Researcher: The target is 1,4-dihydroxy-2-naphthoyl-CoA hydrolase from Chlamydiia, possibly just one domain of it: MFLLGIEAMSFIYERIIRVQDTDATGVLYFANQLQISLEAFEEFMRMSGFSLTQMVEQRNFLLPIVHSEADYFLPITIGERVEVALNFTRIGTTSFTYSTELKREGELIGTASIVHVVYCPKRKQSQPIPEKLKSIIYKGEEK

The starting binder is a nanobody, numbered straight along its chain: DVQLVESGGGLVQPGGSLRLSCAASESIPSTQNMAWYRQGPGEQRELVAVIKSRNKGAYADSVKGRFTISRDNAKNMVYLLMSNLRPEDTAVYYCNRIFHDPWGQGTQVTVSS

Structure prediction before any mutation:
Amino acid sequence: MFLLGIEAMSFIYERIIRVQDTDATGVLYFANQLQISLEAFEEFMRMSGFSLTQMVEQRNFLLPIVHSEADYFLPITIGERVEVALNFTRIGTTSFTYSTELKREGELIGTASIVHVVYCPKRKQSQPIPEKLKSIIYKGEEK
Amino acid sequence: DVQLVESGGGLVQPGGSLRLSCAASESIPSTQNMAWYRQGPGEQRELVAVIKSRNKGAYADSVKGRFTISRDNAKNMVYLLMSNLRPEDTAVYYCNRIFHDPWGQGTQVTVSS
């Protein structure tokens, strides 16, 4: 069940923890907290009308990740539903950062932060955030 | 062992504000998350707010928008500013590092008309 929170609030992505997401004890594997946070970003972009498929096909620019971090406060296990609240917390000229708060029934279980750079493969260097992408990111900006 | 002493609790009317303080016996590394927890009558202790040195605080939904966690590393202090208090915020409040023992005695917050 997806909840779209618009009360001047974060975009929320809902996710059920699956066996494939966990370590041998049935607890979410630490690296997959970053993967789930990236899922939230991709869903936000898709729902905002930005096609990652088209971006890849056109090869005008790419969005490599250059930094990530996560913090872990409570374990979460197979079958539990997590709500991932996503906000863009820094918007630079050629890069942007989004941060996620992961919650289970309103309890804070962890956080993540991911930095993307807008990269031009033709010139092999970073470039300014394209205006279409920038307008979408500002709609998700933390207030 | 780092000792943590909570203070600033009291009796307050609904809608009121309080500021809780947590004094640490020695400096806490900037990479260490500090947290406020609370435990209401007959309830399990729950995580309320978390802060790392340079980050914004993160909050449980039940308090987001009303509580603000902050940290002063120079003074070895962690704070919880509580506004628009409600009867369900009545609890003993504890300060600790994530996944650490032991717990302090806490500070009682009572919200009652």
């Amino acid at each position: 069940m997806f909840l779209l929170g618009i009360e001047a609030m974060s975009f929320i992505y809902e996710r059920i923890i699956r066996v494939q997401d966990t370590d041998a004890t049935g607890v979410l594997y630490f690296a997959n907290q970053l993967q789930i946070s990236l899922e939230a970003f991709e869903e936000f972009m898709r729902m905002s009308g930005f096609s990652l498929t088209q971006m890849v096909e056109q090869r005008n620019f790419l969005l490599p990740i250059v930094h990530s971090e996560a913090d872990y406060f409570l374990p979460i296990t197979i079958g539990e539903r997590v709500e991932v609240a996503l906000n863009f917390t820094r918007i630079g000229t050629t890069s942007f950062t989004y941060s996620t708060e992961l919650k289970r029934e309103g309890e804070l279980i962890g956080t993540a932060s991911i930095v993307h750079v807008v990269y031009c493969p033709k010139r092999k260097q970073s470039q300014p955030i394209p205006e279409k992408l920038k307008s979408i990111i500002y709609k998700g900006e933390e207030k | 062992d780092v000792q943590l002493v909570e203070s600033g609790g009291g009796l307050v009317q609904p809608g009121g504000s309080l500021r809780l303080s947590c004094a640490a016996s020695e400096s806490i590394p900037s990479t260490q998350n500090m947290a406020w927890y609370r435990q209401g009558p007959g309830e399990q202790r729950e995580l309320v707010a978390v802060i790392k040195s340079r980050n914004k605080g993160a909050y449980a939904d039940s308090v987001k928008g009303r509580f603000t966690i902050s940290r002063d590393n120079a003074k070895n202090m962690v704070y919880l500013l509580m506004s628009n208090l409600r009867p369900e915020d009545t609890a003993v409040y504890y300060c600790n590092r994530i996944f650490h023992d032991p717990w302090g005695q806490g500070t009682q917050v009572t919200v009652s008309s």

Where do they meet?

Modeller: On a patch of strands and loops. The target's F73 lies against the binder's N33, L47, V50, I98 and F99. Binder residues K52, K64 and D61 form salt bridges with the target's D71, E101 and K103, respectively. All structures and binding effects here come from computation, with nothing measured in a lab.

Researcher: The first round is I98->F, in CDR3, where isoleucine rests against the target's F73. What happens?

Modeller: Predicted binding is much weaker, and the model cannot place the nanobody reliably. The ring may be too bulky for the space beside F73.

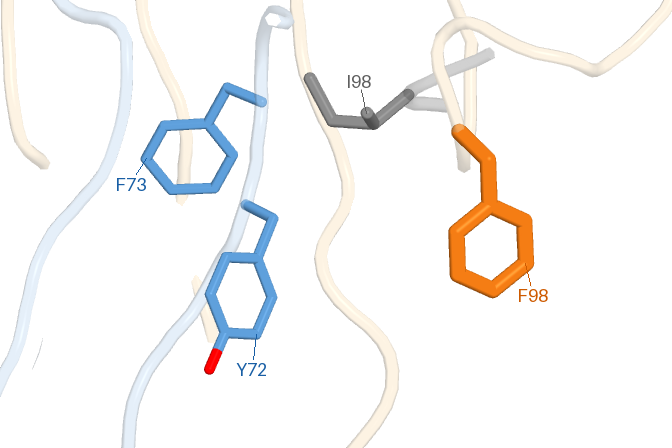
The I98->F swap near target Y72 and F73, with the old side chain gray, the new one orange and target residues blue. Only one of the repeated predictions is pictured each time, with dashes for its possible hydrogen bonds; the text follows the consensus of the predictions, so the two can differ.

Researcher: What about G57->H + A58->Q in CDR2? G57 only grazes the target's E101, and A58 touches its L108.

Modeller: The pair is predicted to weaken binding sharply, leaving no dependable complex. Both side chains grow, so crowding is plausible, but either could be responsible.

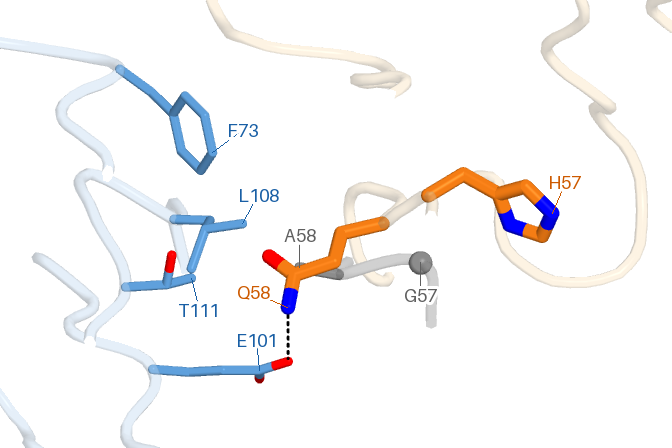
G57->H + A58->Q, with target F73, E101, L108 and T111.

Researcher: In CDR1, N33 hydrogen-bonds to the target's D71 and touches F73. How does N33->D fare?

Modeller: Far weaker binding is predicted, with no settled arrangement. Aspartate keeps the shape but loses the hydrogen-bond donor and brings a negative charge, which D71 probably repels.

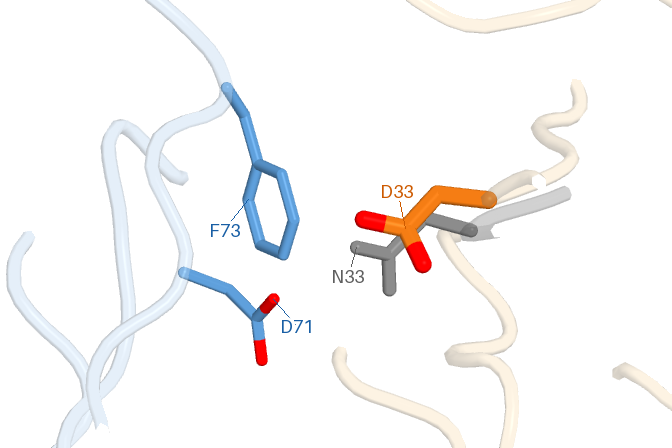
N33->D beside target D71 and F73.

Researcher: Next is Y59->F + F99->N. In CDR2, Y59 hydrogen-bonds through its backbone to the target's K103, while F99 in CDR3 leans on F73.

Modeller: This is predicted to strengthen binding, and it becomes the current lead. F59 keeps the backbone bond, which needs no hydroxyl, and N99 hydrogen-bonds to the backbone of F73. The binder's K56 also gains a bond to the backbone of target K143, and A58 now meets E101. The added polar contacts may explain the gain, though neither swap can take sole credit.

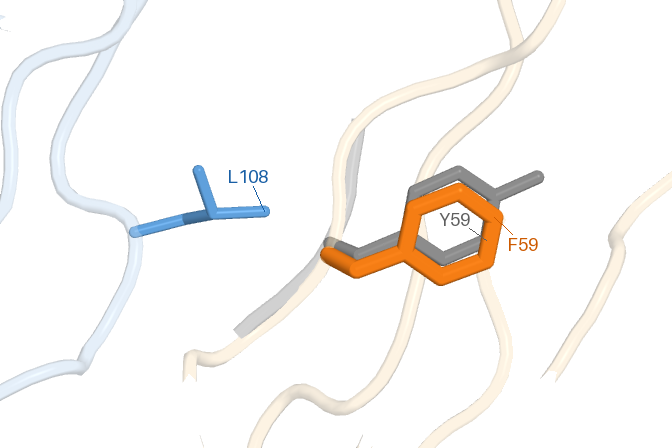
Y59->F, shown with target L108.

Researcher: On that lead, what does N33->A + I98->N do? Both old residues touch F73, and N33 also bonds to D71.

Modeller: Predicted binding falls steeply, and no trustworthy pose emerges. Shrinking one side chain and making the other polar probably strips nonpolar cover from F73.

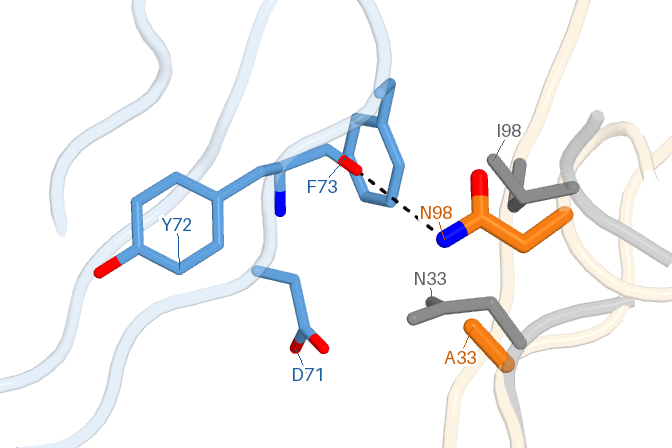
N33->A + I98->N around target D71, Y72 and F73.

Researcher: And G57->A + F59->Y? The glycine brushes E101, and F59 has the backbone bond to K103.

Modeller: Predicted binding is weaker. Both contacts survive, but K56 loses its bond to the target's K143. The added methyl or the restored hydroxyl might shift CDR2, though the contacts don't say which.

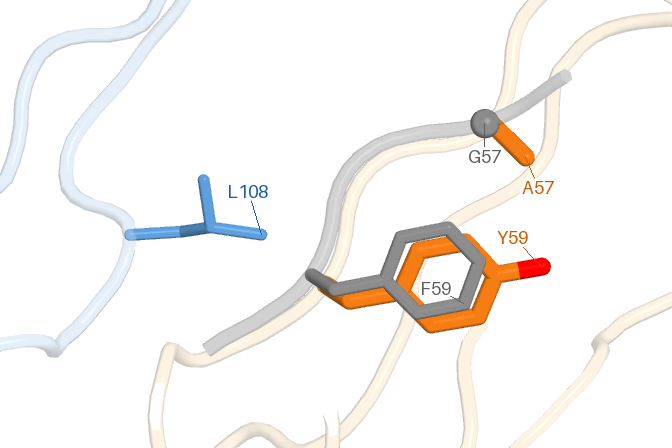
G57->A + F59->Y, shown with target L108.

Researcher: K52 in CDR2 forms the salt bridge with D71, and I98 lies against F73. How about K52->R + I98->S?

Modeller: Together they are predicted to weaken binding greatly, and the placement becomes uncertain. Arginine keeps the charge, so the small, polar serine is a natural suspect, but arginine's bulkier tip could also fit poorly.

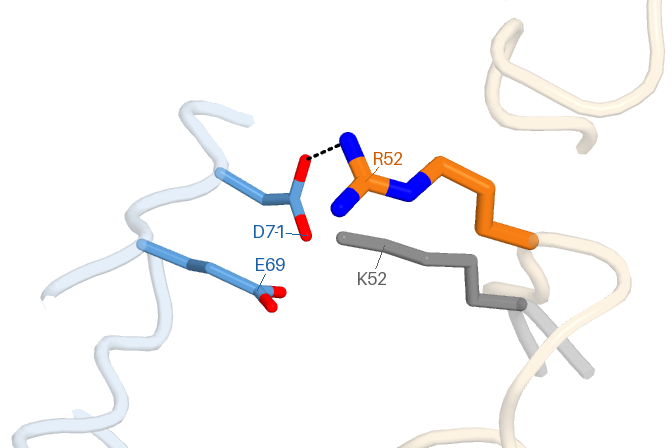
K52->R near target E69 and D71.

Researcher: What if I98->Q alone changes that contact with F73?

Modeller: Binding is predicted to be much weaker, without a credible pose. Since both a polar chain and an aromatic ring do badly here, the position seems to need isoleucine's compact shape as well as its nonpolar surface.

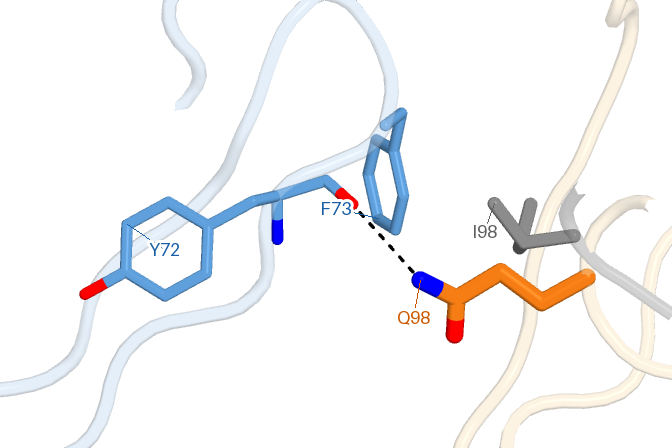
I98->Q next to target Y72 and F73.

Researcher: And K52->T by itself, at the salt bridge to D71?

Modeller: The model predicts a large loss of binding and finds no convincing fit. Threonine is short and neutral, so it cannot make that bridge, which is likely an anchor.

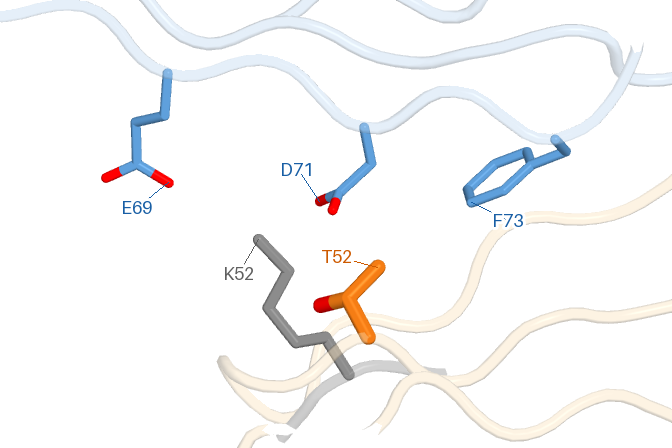
K52->T, with target E69, D71 and F73.

Researcher: This round combines K52->T + N99->F, changing the residues that bond to D71 and to the backbone of F73.

Modeller: Predicted binding is far weaker than for the current lead, although a pose does form. T52 touches D71 and F73, F99 touches F73 and L74, and the binder's R54 bridges to target E69. But the old salt bridge and hydrogen bond are gone, as are the binder-to-target contacts L47 to F73, K56 to K143 and A58 to E101. The new contacts apparently cannot compensate.

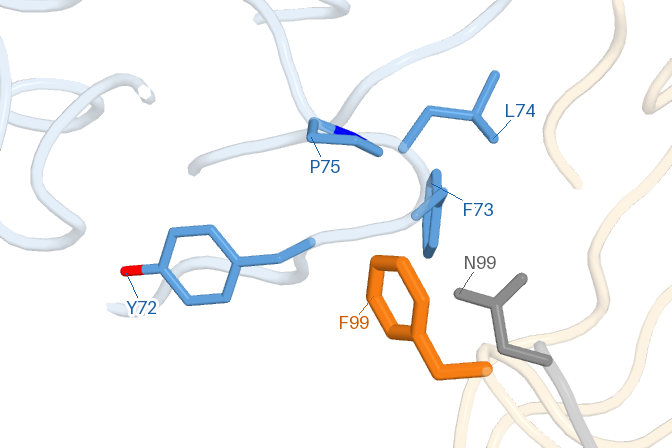
N99->F among target Y72, F73, L74 and P75.

Researcher: What about V50->T + A58->K in CDR2? V50 sits against F73, and A58 against E101 and L108.

Modeller: They are predicted to weaken binding severely. T50 still touches F73, while K58 keeps alanine's partners, reaches the target's T111 and forms a salt bridge with E101. The contacts alone don't explain the loss. Burying a hydroxyl or a long charged chain may cost more than the bridge returns.

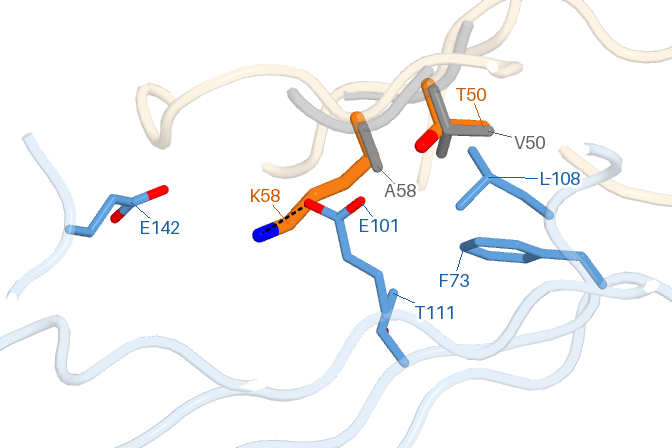
V50->T + A58->K, with target F73, E101, L108, T111 and E142.

Researcher: At those same positions, with the same starting contacts, how does V50->R + A58->F do?

Modeller: Predicted binding drops heavily, and the nanobody has no reliable placement. Two large side chains probably overfill space that suits small ones.

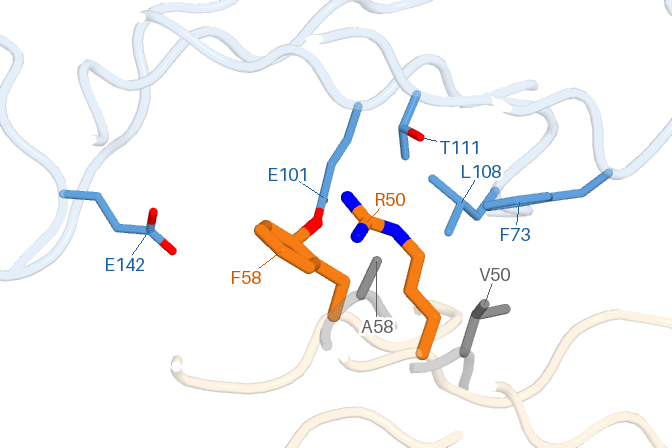
V50->R + A58->F, with target F73, E101, L108, T111 and E142.

Researcher: Now N33->V + A58->S. N33 bonds to D71 and touches F73, and A58 contacts E101 and L108.

Modeller: Predicted binding is stronger, so this becomes the current lead. V33 gives up the hydrogen bond but nestles against D71 and F73. S58 keeps alanine's contacts and adds a hydrogen bond to E101, and K52 fits more closely against D71. Valine may cover the ring better, and serine supplies a donor with little bulk, but their shares can't be separated.

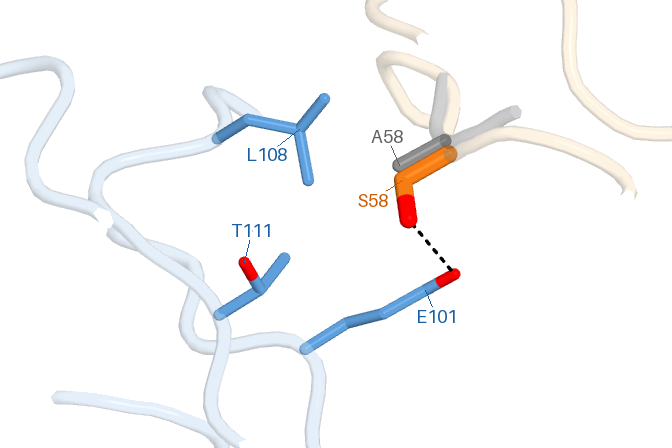
A58->S beside target E101, L108 and T111.

Researcher: In this lead, V50 touches both F73 and L108. What does V50->R do alone?

Modeller: It is predicted to weaken binding drastically, with no well-defined complex. A long, charged side chain likely suits neither nonpolar neighbour. This swap could also account for the earlier loss alongside A58->F.

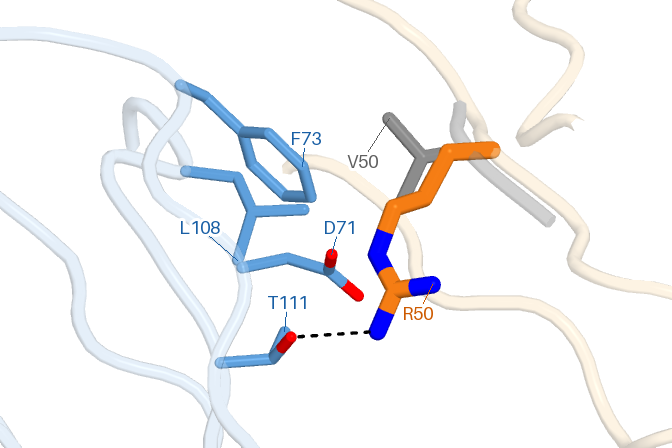
V50->R, with target D71, F73, L108 and T111.

Researcher: How about K56->R, at the CDR2 residue that bonds to the backbone of K143?

Modeller: Predicted binding is essentially unchanged, so the lead keeps lysine. R56 retains the bond and lies against the target's E142, forming a salt bridge. That pairing is near the target chain's end, where flexibility may limit its value.

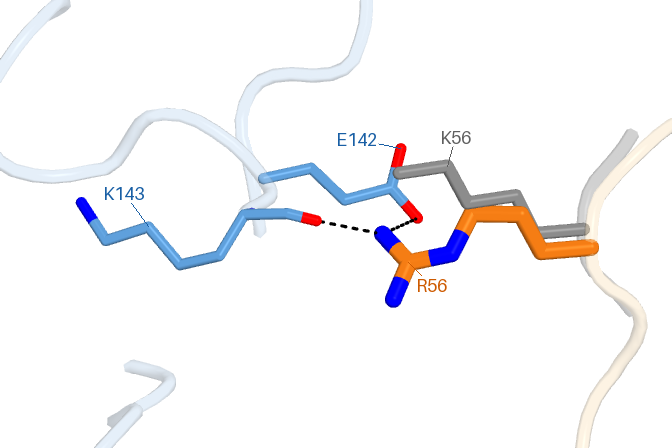
K56->R near target E142 and K143.

Researcher: S53, also in CDR2, has no consistent contact with the target. What does S53->R do?

Modeller: The swap is predicted to strengthen binding and is carried forward. R53 forms a salt bridge with the target's E69, and the binder's N99 gains a hydrogen bond to the backbone of Y72. Arginine probably helps by reaching an acid beyond serine's range without giving up an existing contact.

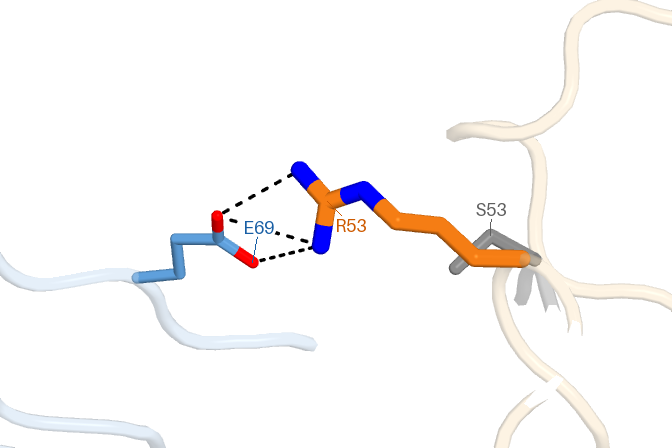
S53->R beside target E69.

Researcher: And V33->N + G57->R? V33 rests on D71 and F73, while G57 skims E101.

Modeller: Much weaker binding is predicted. N33 regains its bond to D71 but leaves F73, and R57 hardly reaches E101. The binder's K52 gains a hydrogen bond to T111, and D61 presses against K103. However, K52 loses its salt bridges to both E69 and D71, and K56 loses contact with E142. Those lost bridges are a likely cause. Asparagine served in earlier leads, which casts suspicion on R57 without isolating it.

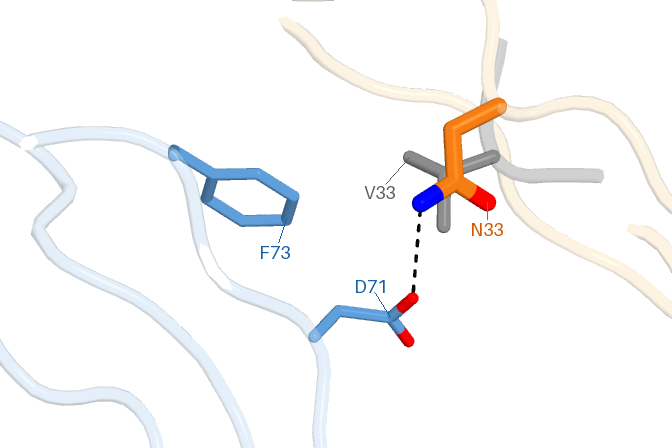
V33->N near target D71 and F73.

Researcher: Which design is best overall?

Modeller: The one carrying N33->V + S53->R + A58->S + Y59->F + F99->N. Its predicted binding is far stronger than the starting design's, and its interface is modelled with confidence: DVQLVESGGGLVQPGGSLRLSCAASESIPSTQVMAWYRQGPGEQRELVAVIKRRNKGSFADSVKGRFTISRDNAKNMVYLLMSNLRPEDTAVYYCNRINHDPWGQGTQVTVSS

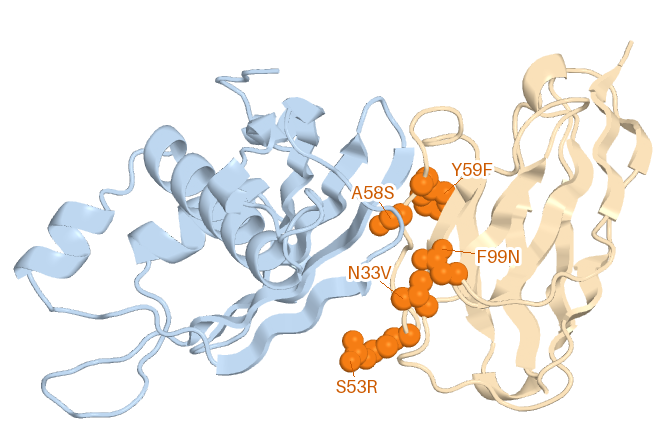
The whole final complex, with the target pale blue, the binder pale orange and side chains that differ from the start as orange spheres.

Researcher: So what does this target want from a binder?

Modeller: The predictions favor aliphatic side chains around the target's F73, supplied by V33, L47, V50 and I98. Beside them, N99 hydrogen-bonds to the backbone of Y72 and F73. The acidic patch of E69 and D71 favors long, positive side chains: K52 bridges to both, and R53 to E69.

Across the site, small, polar S58 suits the target's E101 and L108, and either lysine or arginine serves at binder position 56. F59 and the framework residues D61 and K64 hold contacts with the target's K103, G106 and E101, although D61 and K64 are never varied and each also sits near a like charge.

The predictions argue against an acid at binder position 33, arginine at 50, a short neutral residue at 52, and aromatic or polar replacements at 98. Replacing G57 or putting a large residue at 58 also looks unfavorable, but that evidence comes only from paired swaps. Overall, they favor adding polar contacts while preserving both the nonpolar fit around F73 and the salt bridge to D71.